Substitutions in a nanobody modelled against a DUF4864 protein

The target was a DUF4864 domain-containing protein from Hyphomicrobiales.

Target sequence: MKPAALLVALLIAATPAMGWAEPSNADKDAFKALVQGQLQAFRQDDAMAAYGRAAPGIQRMFPSPDVFMNMVRQAYPPVYRSGSVAFGEVVEGPAGPMEKVYLTAADGSNWIALYSFEKQADGSWKISGCQLLKDTAPTI

Starting nanobody (VHH), numbered sequentially along the chain: QLQLVESGGGLVQAGGSMRLSCAASRNIASSEVGWHRQAPGKQRELVAKILGGVWNYADSVKGRFTISRDNTKNTVYLQMNSLKVEDTAVYYCAAKPFLGGRYYWGQGTQVTVSS

Structure prediction before any mutation:
Amino acid sequence: MKPAALLVALLIAATPAMGWAEPSNADKDAFKALVQGQLQAFRQDDAMAAYGRAAPGIQRMFPSPDVFMNMVRQAYPPVYRSGSVAFGEVVEGPAGPMEKVYLTAADGSNWIALYSFEKQADGSWKISGCQLLKDTAPTI
Amino acid sequence: QLQLVESGGGLVQAGGSMRLSCAASRNIASSEVGWHRQAPGKQRELVAKILGGVWNYADSVKGRFTISRDNTKNTVYLQMNSLKVEDTAVYYCAAKPFLGGRYYWGQGTQVTVSS
Repeated sequence: MKPAALLVALLIAATPAMGWAEPSNADKDAFKALVQGQLQAFRQDDAMAAYGRAAPGIQRMFPSPDVFMNMVRQAYPPVYRSGSVAFGEVVEGPAGPMEKVYLTAADGSNWIALYSFEKQADGSWKISGCQLLKDTAPTI
Repeated sequence: QLQLVESGGGLVQAGGSMRLSCAASRNIASSEVGWHRQAPGKQRELVAKILGGVWNYADSVKGRFTISRDNTKNTVYLQMNSLKVEDTAVYYCAAKPFLGGRYYWGQGTQVTVSS
């Protein structure tokens, strides 16, 4: 009676999960509508409409529409008063989908607003973050 | 990537004043910026932060400390007046360029308030 040398079948090492599906066309349309709607609300000084498009995390940081609007007016002038608007690609980021939005400011300068989006429990989307990136080239 | 470098720390007597500076490697005009501190054996705590016209100060420093920024120099300041021994800590500059994101941190500068 021989002890069989059991070749341990190695389990397939867990492959990294590639669970990041590309955003659907419907999602991309929702992101565009969300950003366009908020930019329009800023142009109209509609604090309630602009605030309502912000995700709960943003609303906790700025606990009223007026506080939120005041912050945007002072910290994000190219977003508060945007001119032309162009939408870049939607990519998956660490905290969810992200999109570059190319803006002109009132003074004609060029900016990139990087937006993030958060899916709500009801399946709708809200803006969960924003960063302004200034073009490092001189503006004239 | 954003880099933050603090300066201006050191030794100061109680009742004295000190100004900390934080130089950012990139434009921070639309970033939330702030100062945090960590005393030995304590958790890091907010001292002051600013984004747009919205300020927040810890109760322990209100009326004594003032946060400000010079966006043309990408620099954040903390003016500390009427310093107390309890203000002794490592002071960290923080910035959050992405609203809703995470902080970037400087390496910290030691502030020591002697009685």

All structures were modelled, and each verdict on binding is a prediction from those models, not a measurement.

The first design carried V54Y in CDR2, where the binder's Val54 had only grazed the target's Val67 and Met71. It was a better predicted binder than the start and became the reference, the design on which further substitutions were made. Tyr54 packed against target Phe62 and Met71, suggesting that tyrosine fitted a hydrophobic patch that valine scarcely reached. Elsewhere, binder Gly53 gained a backbone-to-backbone hydrogen bond with target Gln74, and binder Leu99 met target Tyr76. In exchange, binder Ser30 lost its hydrogen bond and packing with Tyr76, and binder Leu51 left Phe62.

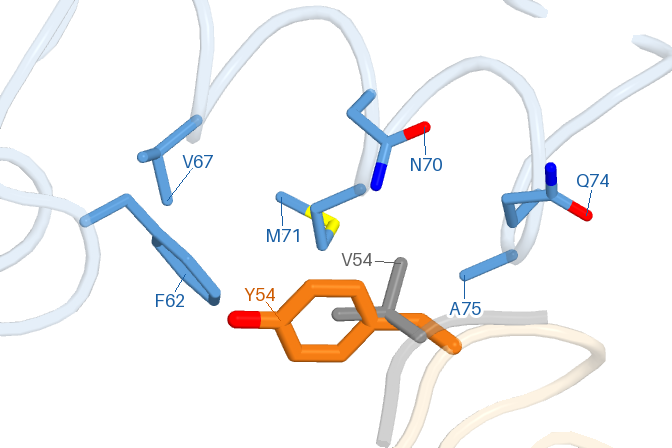
V54Y, with the old binder laid onto the new pose, showing the old side chain in gray, the new one in orange and target residues, including Phe62, Val67 and Met71, in blue. These views use one predicted model apiece and draw its polar contacts as dashes; only those that persist from model to model count as bonds in the text.

Y54T exchanged the ring lying against target Phe62 and Met71 for a short, branched alcohol. This design was a much poorer predicted binder than the reference. It could not be placed reliably on the target, so no contacts explained the result. Lost packing may have contributed, although the similarly sized valine had supported a modelled complex.

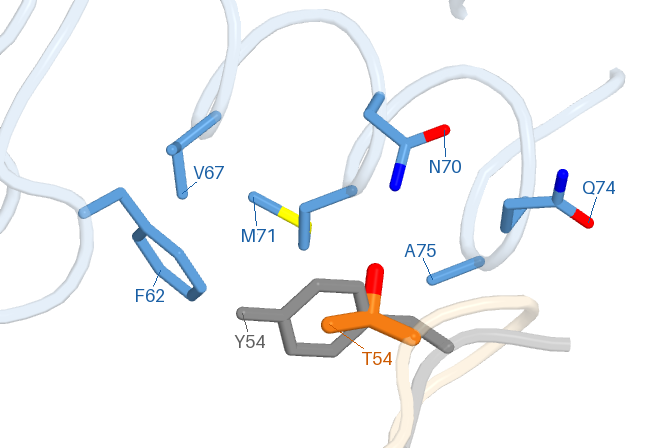
Y54T laid onto the reference pose, near target Phe62, Val67 and Met71.

In CDR3, P97T replaced a proline that lightly touched target Gln131. The substitution was predicted to destabilize the complex greatly, and no dependable binding mode emerged. So marginal a contact seemed unlikely to account for this. Proline restricts the backbone, and it may have held the neighbouring loop residues in position.

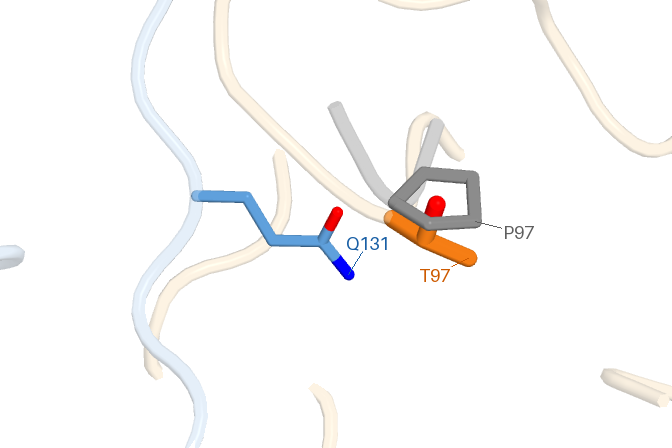
P97T beside target Gln131.

Y54N put a small amide in place of the tyrosine that contacted target Phe62 and Met71. It was expected to hurt binding. Asn54 only brushed those residues and target Val67, probably because it was too short and polar to cover them. Binder Leu51 regained Phe62, but the backbone-to-backbone bond from binder Gly53 to target Gln74 disappeared, as did the contact between binder Leu99 and target Tyr76.

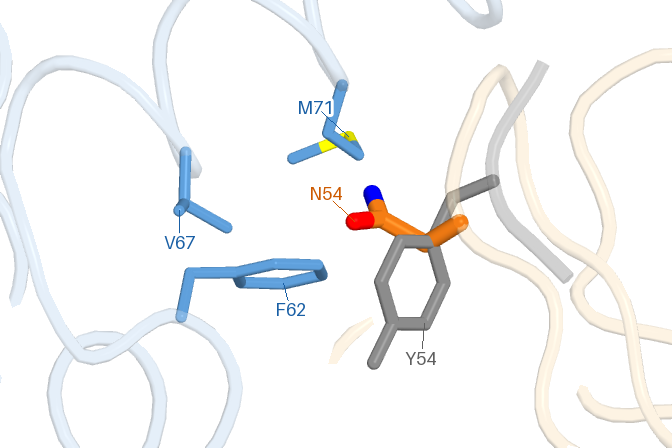
Y54N, with the old binder laid onto the new pose, near target Phe62, Val67 and Met71.

K96V altered a CDR3 lysine that made only glancing contact with target Met61. The result was a far poorer predicted binder, with no well-defined position on the target. The contacts offered little explanation, though a β-branched residue might have changed the shape of the loop.

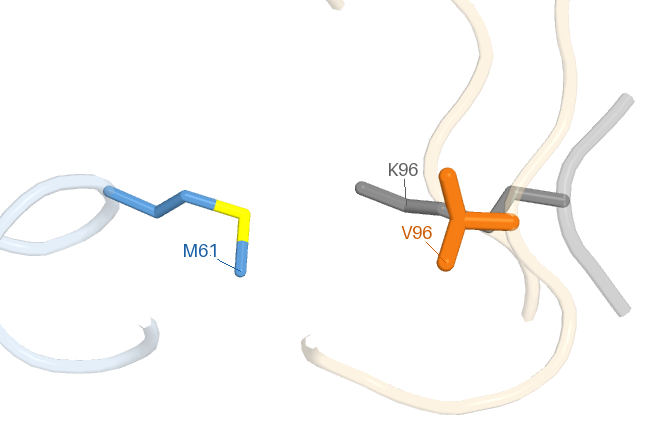
K96V beside target Met61.

With Y54W, a larger aromatic group replaced the tyrosine resting on target Phe62 and Met71. This was predicted to destabilize the complex severely. The binder's placement became uncertain, perhaps because the bulkier indole could not be accommodated where tyrosine had fitted.

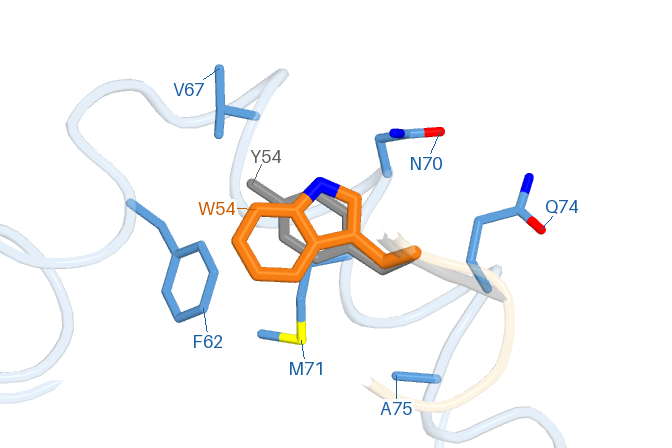
Y54W laid onto the reference pose, with target residues including Phe62, Met71 and Gln74.

F98W enlarged the binder's Phe98, which lay against Met98, Leu114, Ser116, Gly129, Cys130 and Gln131 on the target's strands. The substitution was expected to hurt binding badly, and the model gave no trustworthy arrangement of the two chains. A phenyl ring so closely surrounded probably had little room to grow.

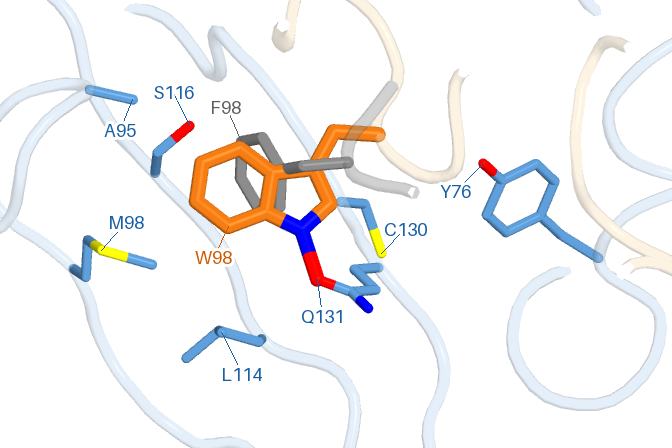
F98W among target residues including Met98, Leu114, Ser116 and Gln131.

L99V shortened the adjacent binder residue, Leu99, which contacted target Ile58, Met61, Phe62 and Tyr76 and formed a backbone-to-backbone hydrogen bond with target Cys130. The design was a much poorer predicted binder and lacked a reliable bound structure. Valine is also hydrophobic, so the site appeared to depend on leucine's length and shape as well.

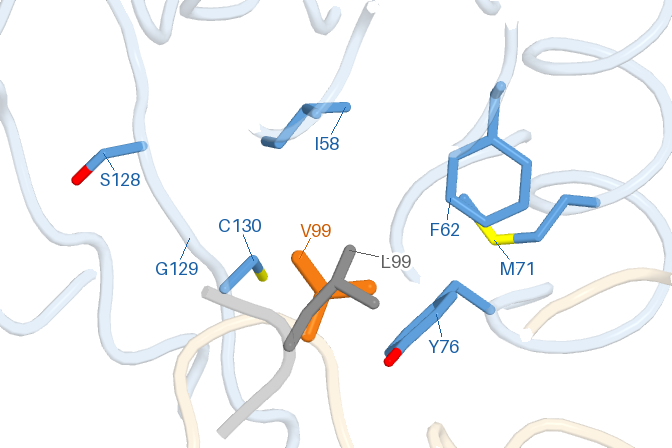
L99V among target residues including Ile58, Phe62, Tyr76 and Cys130.

L99K introduced a charged side chain where the same leucine had sat among target Ile58, Met61, Phe62 and Tyr76. It was predicted to destabilize the complex strongly. No convincing interface remained to inspect, but burying a charge in such nonpolar surroundings was a likely cost.

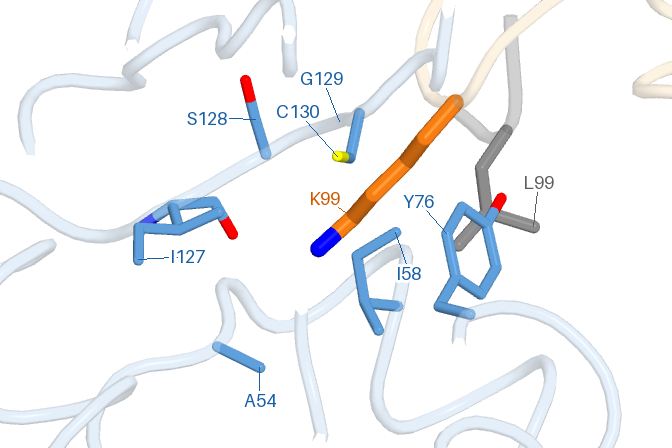
L99K laid onto the reference pose, near target Ile58, Tyr76 and Cys130.

F98Y added a hydroxyl to the binder ring that lay against target Met98, Leu114 and the nearby strand residues. This made a far poorer predicted binder, whose orientation on the target was unresolved. The hydroxyl may have lacked either space or a hydrogen-bonding partner. Together with F98W, the result suggested a site closely matched to phenylalanine.

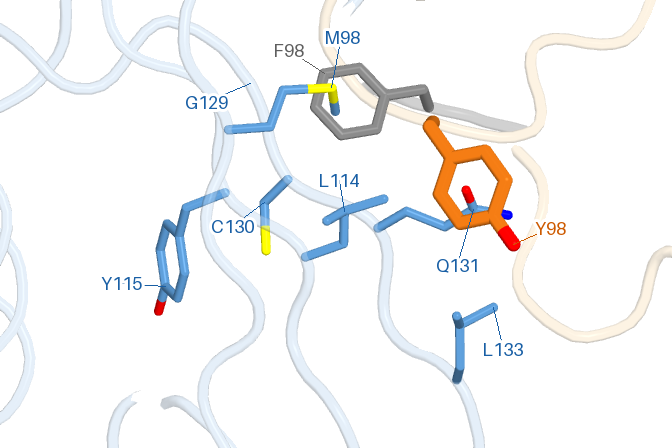
F98Y laid onto the reference pose, near target Met98, Leu114, Tyr115 and Cys130.

P97G removed the proline ring that grazed target Gln131. The substitution was expected to hurt considerably, and the binder could not be positioned with confidence. Both glycine and threonine free the backbone from proline's constraint, which supported the idea that Pro97 mainly shaped CDR3.

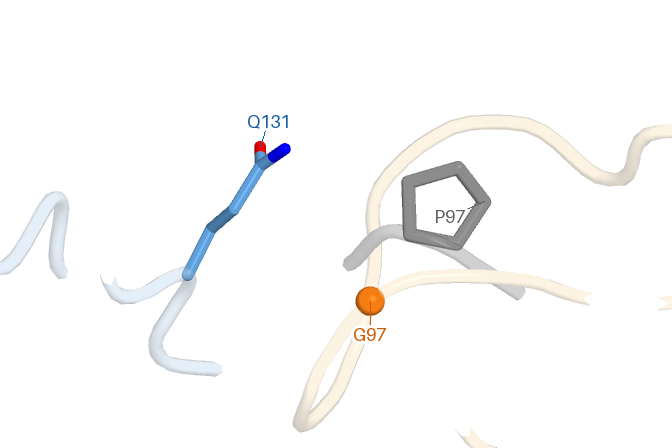
P97G beside target Gln131.

Y54F removed only the hydroxyl from the tyrosine packed against target Phe62 and Met71. The design was a much poorer predicted binder, with no credible bound arrangement. An aromatic ring alone therefore seemed insufficient. The hydroxyl may have supplied a polar interaction, although the reference showed no steady hydrogen bond from this residue.

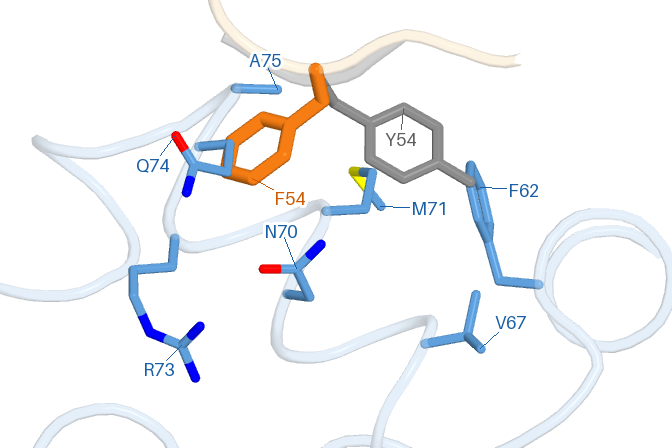
Y54F laid onto the reference pose, near target Phe62, Val67 and Met71.

In CDR1, E32L replaced a glutamate that had no persistent contact with the target. The substitution was predicted to stabilize the complex, and V54Y/E32L became the reference. Leu32 touched target Met61 only lightly. Binder Ser30 recovered its hydrogen bond and packing with target Tyr76, and binder Leu51 returned to target Phe62, while binder Gly53 lost its backbone-to-backbone bond with target Gln74. The benefit may have come less from direct packing than from removing a charge beside a hydrophobic surface.

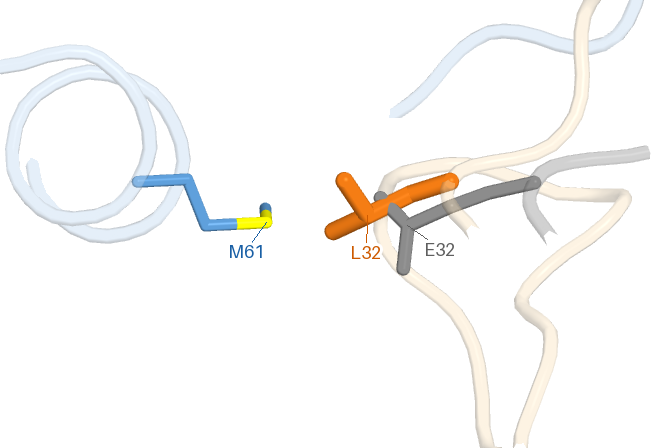
E32L beside target Met61.

L99M placed an unbranched hydrophobic side chain where leucine contacted target Ile58, Met61 and Phe62 and bonded to the backbone of target Cys130. It gave a poorer predicted binder than the new reference. Binder Met99 kept that packing and added target Gly129, but the bond to Cys130 was lost, along with the remaining hydrogen bond from binder Gly53 to target Gln74. The longer side chain may have shifted the backbone out of position.

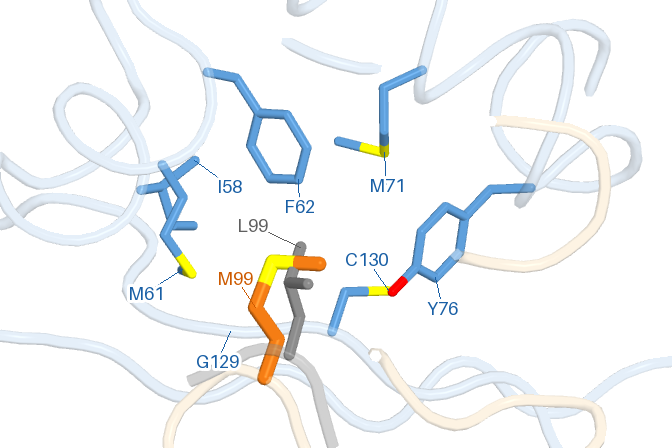
L99M among target residues including Ile58, Met61, Phe62, Gly129 and Cys130.

W55I exchanged a CDR2 tryptophan with no lasting target contact for a smaller aliphatic residue. It was expected to help binding and was retained. Ile55 made no lasting contact either, so the contacts did not explain the gain. An indirect effect on the loop carrying Tyr54 was possible.

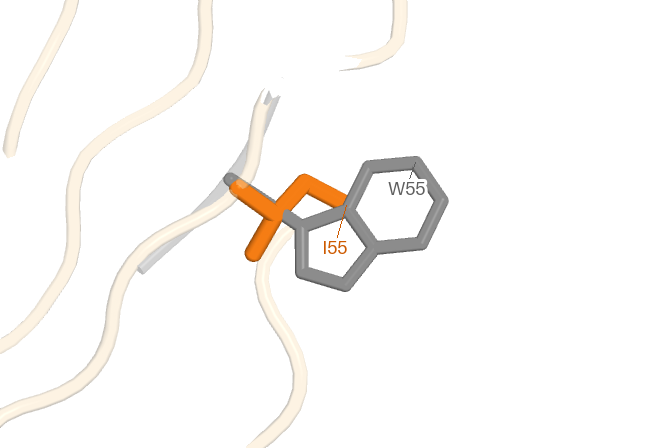
W55I, with the old binder laid onto the new pose and no target residue close enough to be drawn.

The best design overall was V54Y/E32L/W55I, a far better predicted binder than the start. Its interface was modelled with moderate confidence. In it, binder Tyr54 packed against target Phe62, Val67 and Met71 and formed a hydrogen bond to the backbone of target Met61, a possible reason why phenylalanine had been such a poor replacement.

Its sequence was: QLQLVESGGGLVQAGGSMRLSCAASRNIASSLVGWHRQAPGKQRELVAKILGGYINYADSVKGRFTISRDNTKNTVYLQMNSLKVEDTAVYYCAAKPFLGGRYYWGQGTQVTVSS

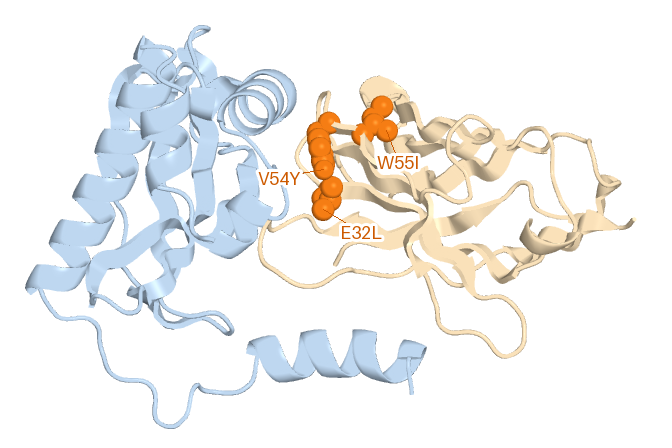
The whole final complex, with the target in pale blue, the binder in pale orange and the side chains changed by V54Y/E32L/W55I as orange spheres.

Taken together, the predictions favored a largely hydrophobic interface with closely matched side chains. In CDR3, they favored phenylalanine at position 98, against the target strands around Met98, Leu114 and Cys130, and leucine at position 99, against target Ile58, Met61 and Phe62 with its backbone bonded to Cys130. In CDR2, tyrosine was preferred to every alternative tried at position 54, while binder Leu51 covered target Phe62, Met71 and Ala75. Backbone hydrogen bonds from binder Ser30 to target Tyr76 and from binder Gly53 to target Gln74 completed the interface, although Ser30, Leu51 and Gly53 were never varied.

The predictions disfavored enlarging the ring at binder position 98, shortening, lengthening or charging the side chain at 99, and the replacements tried for Lys96 and Pro97, despite their slight contact with the target. They favored keeping that CDR3 segment intact, with leucine in place of glutamate at position 32 and isoleucine in place of tryptophan at position 55, both outside the main contacts.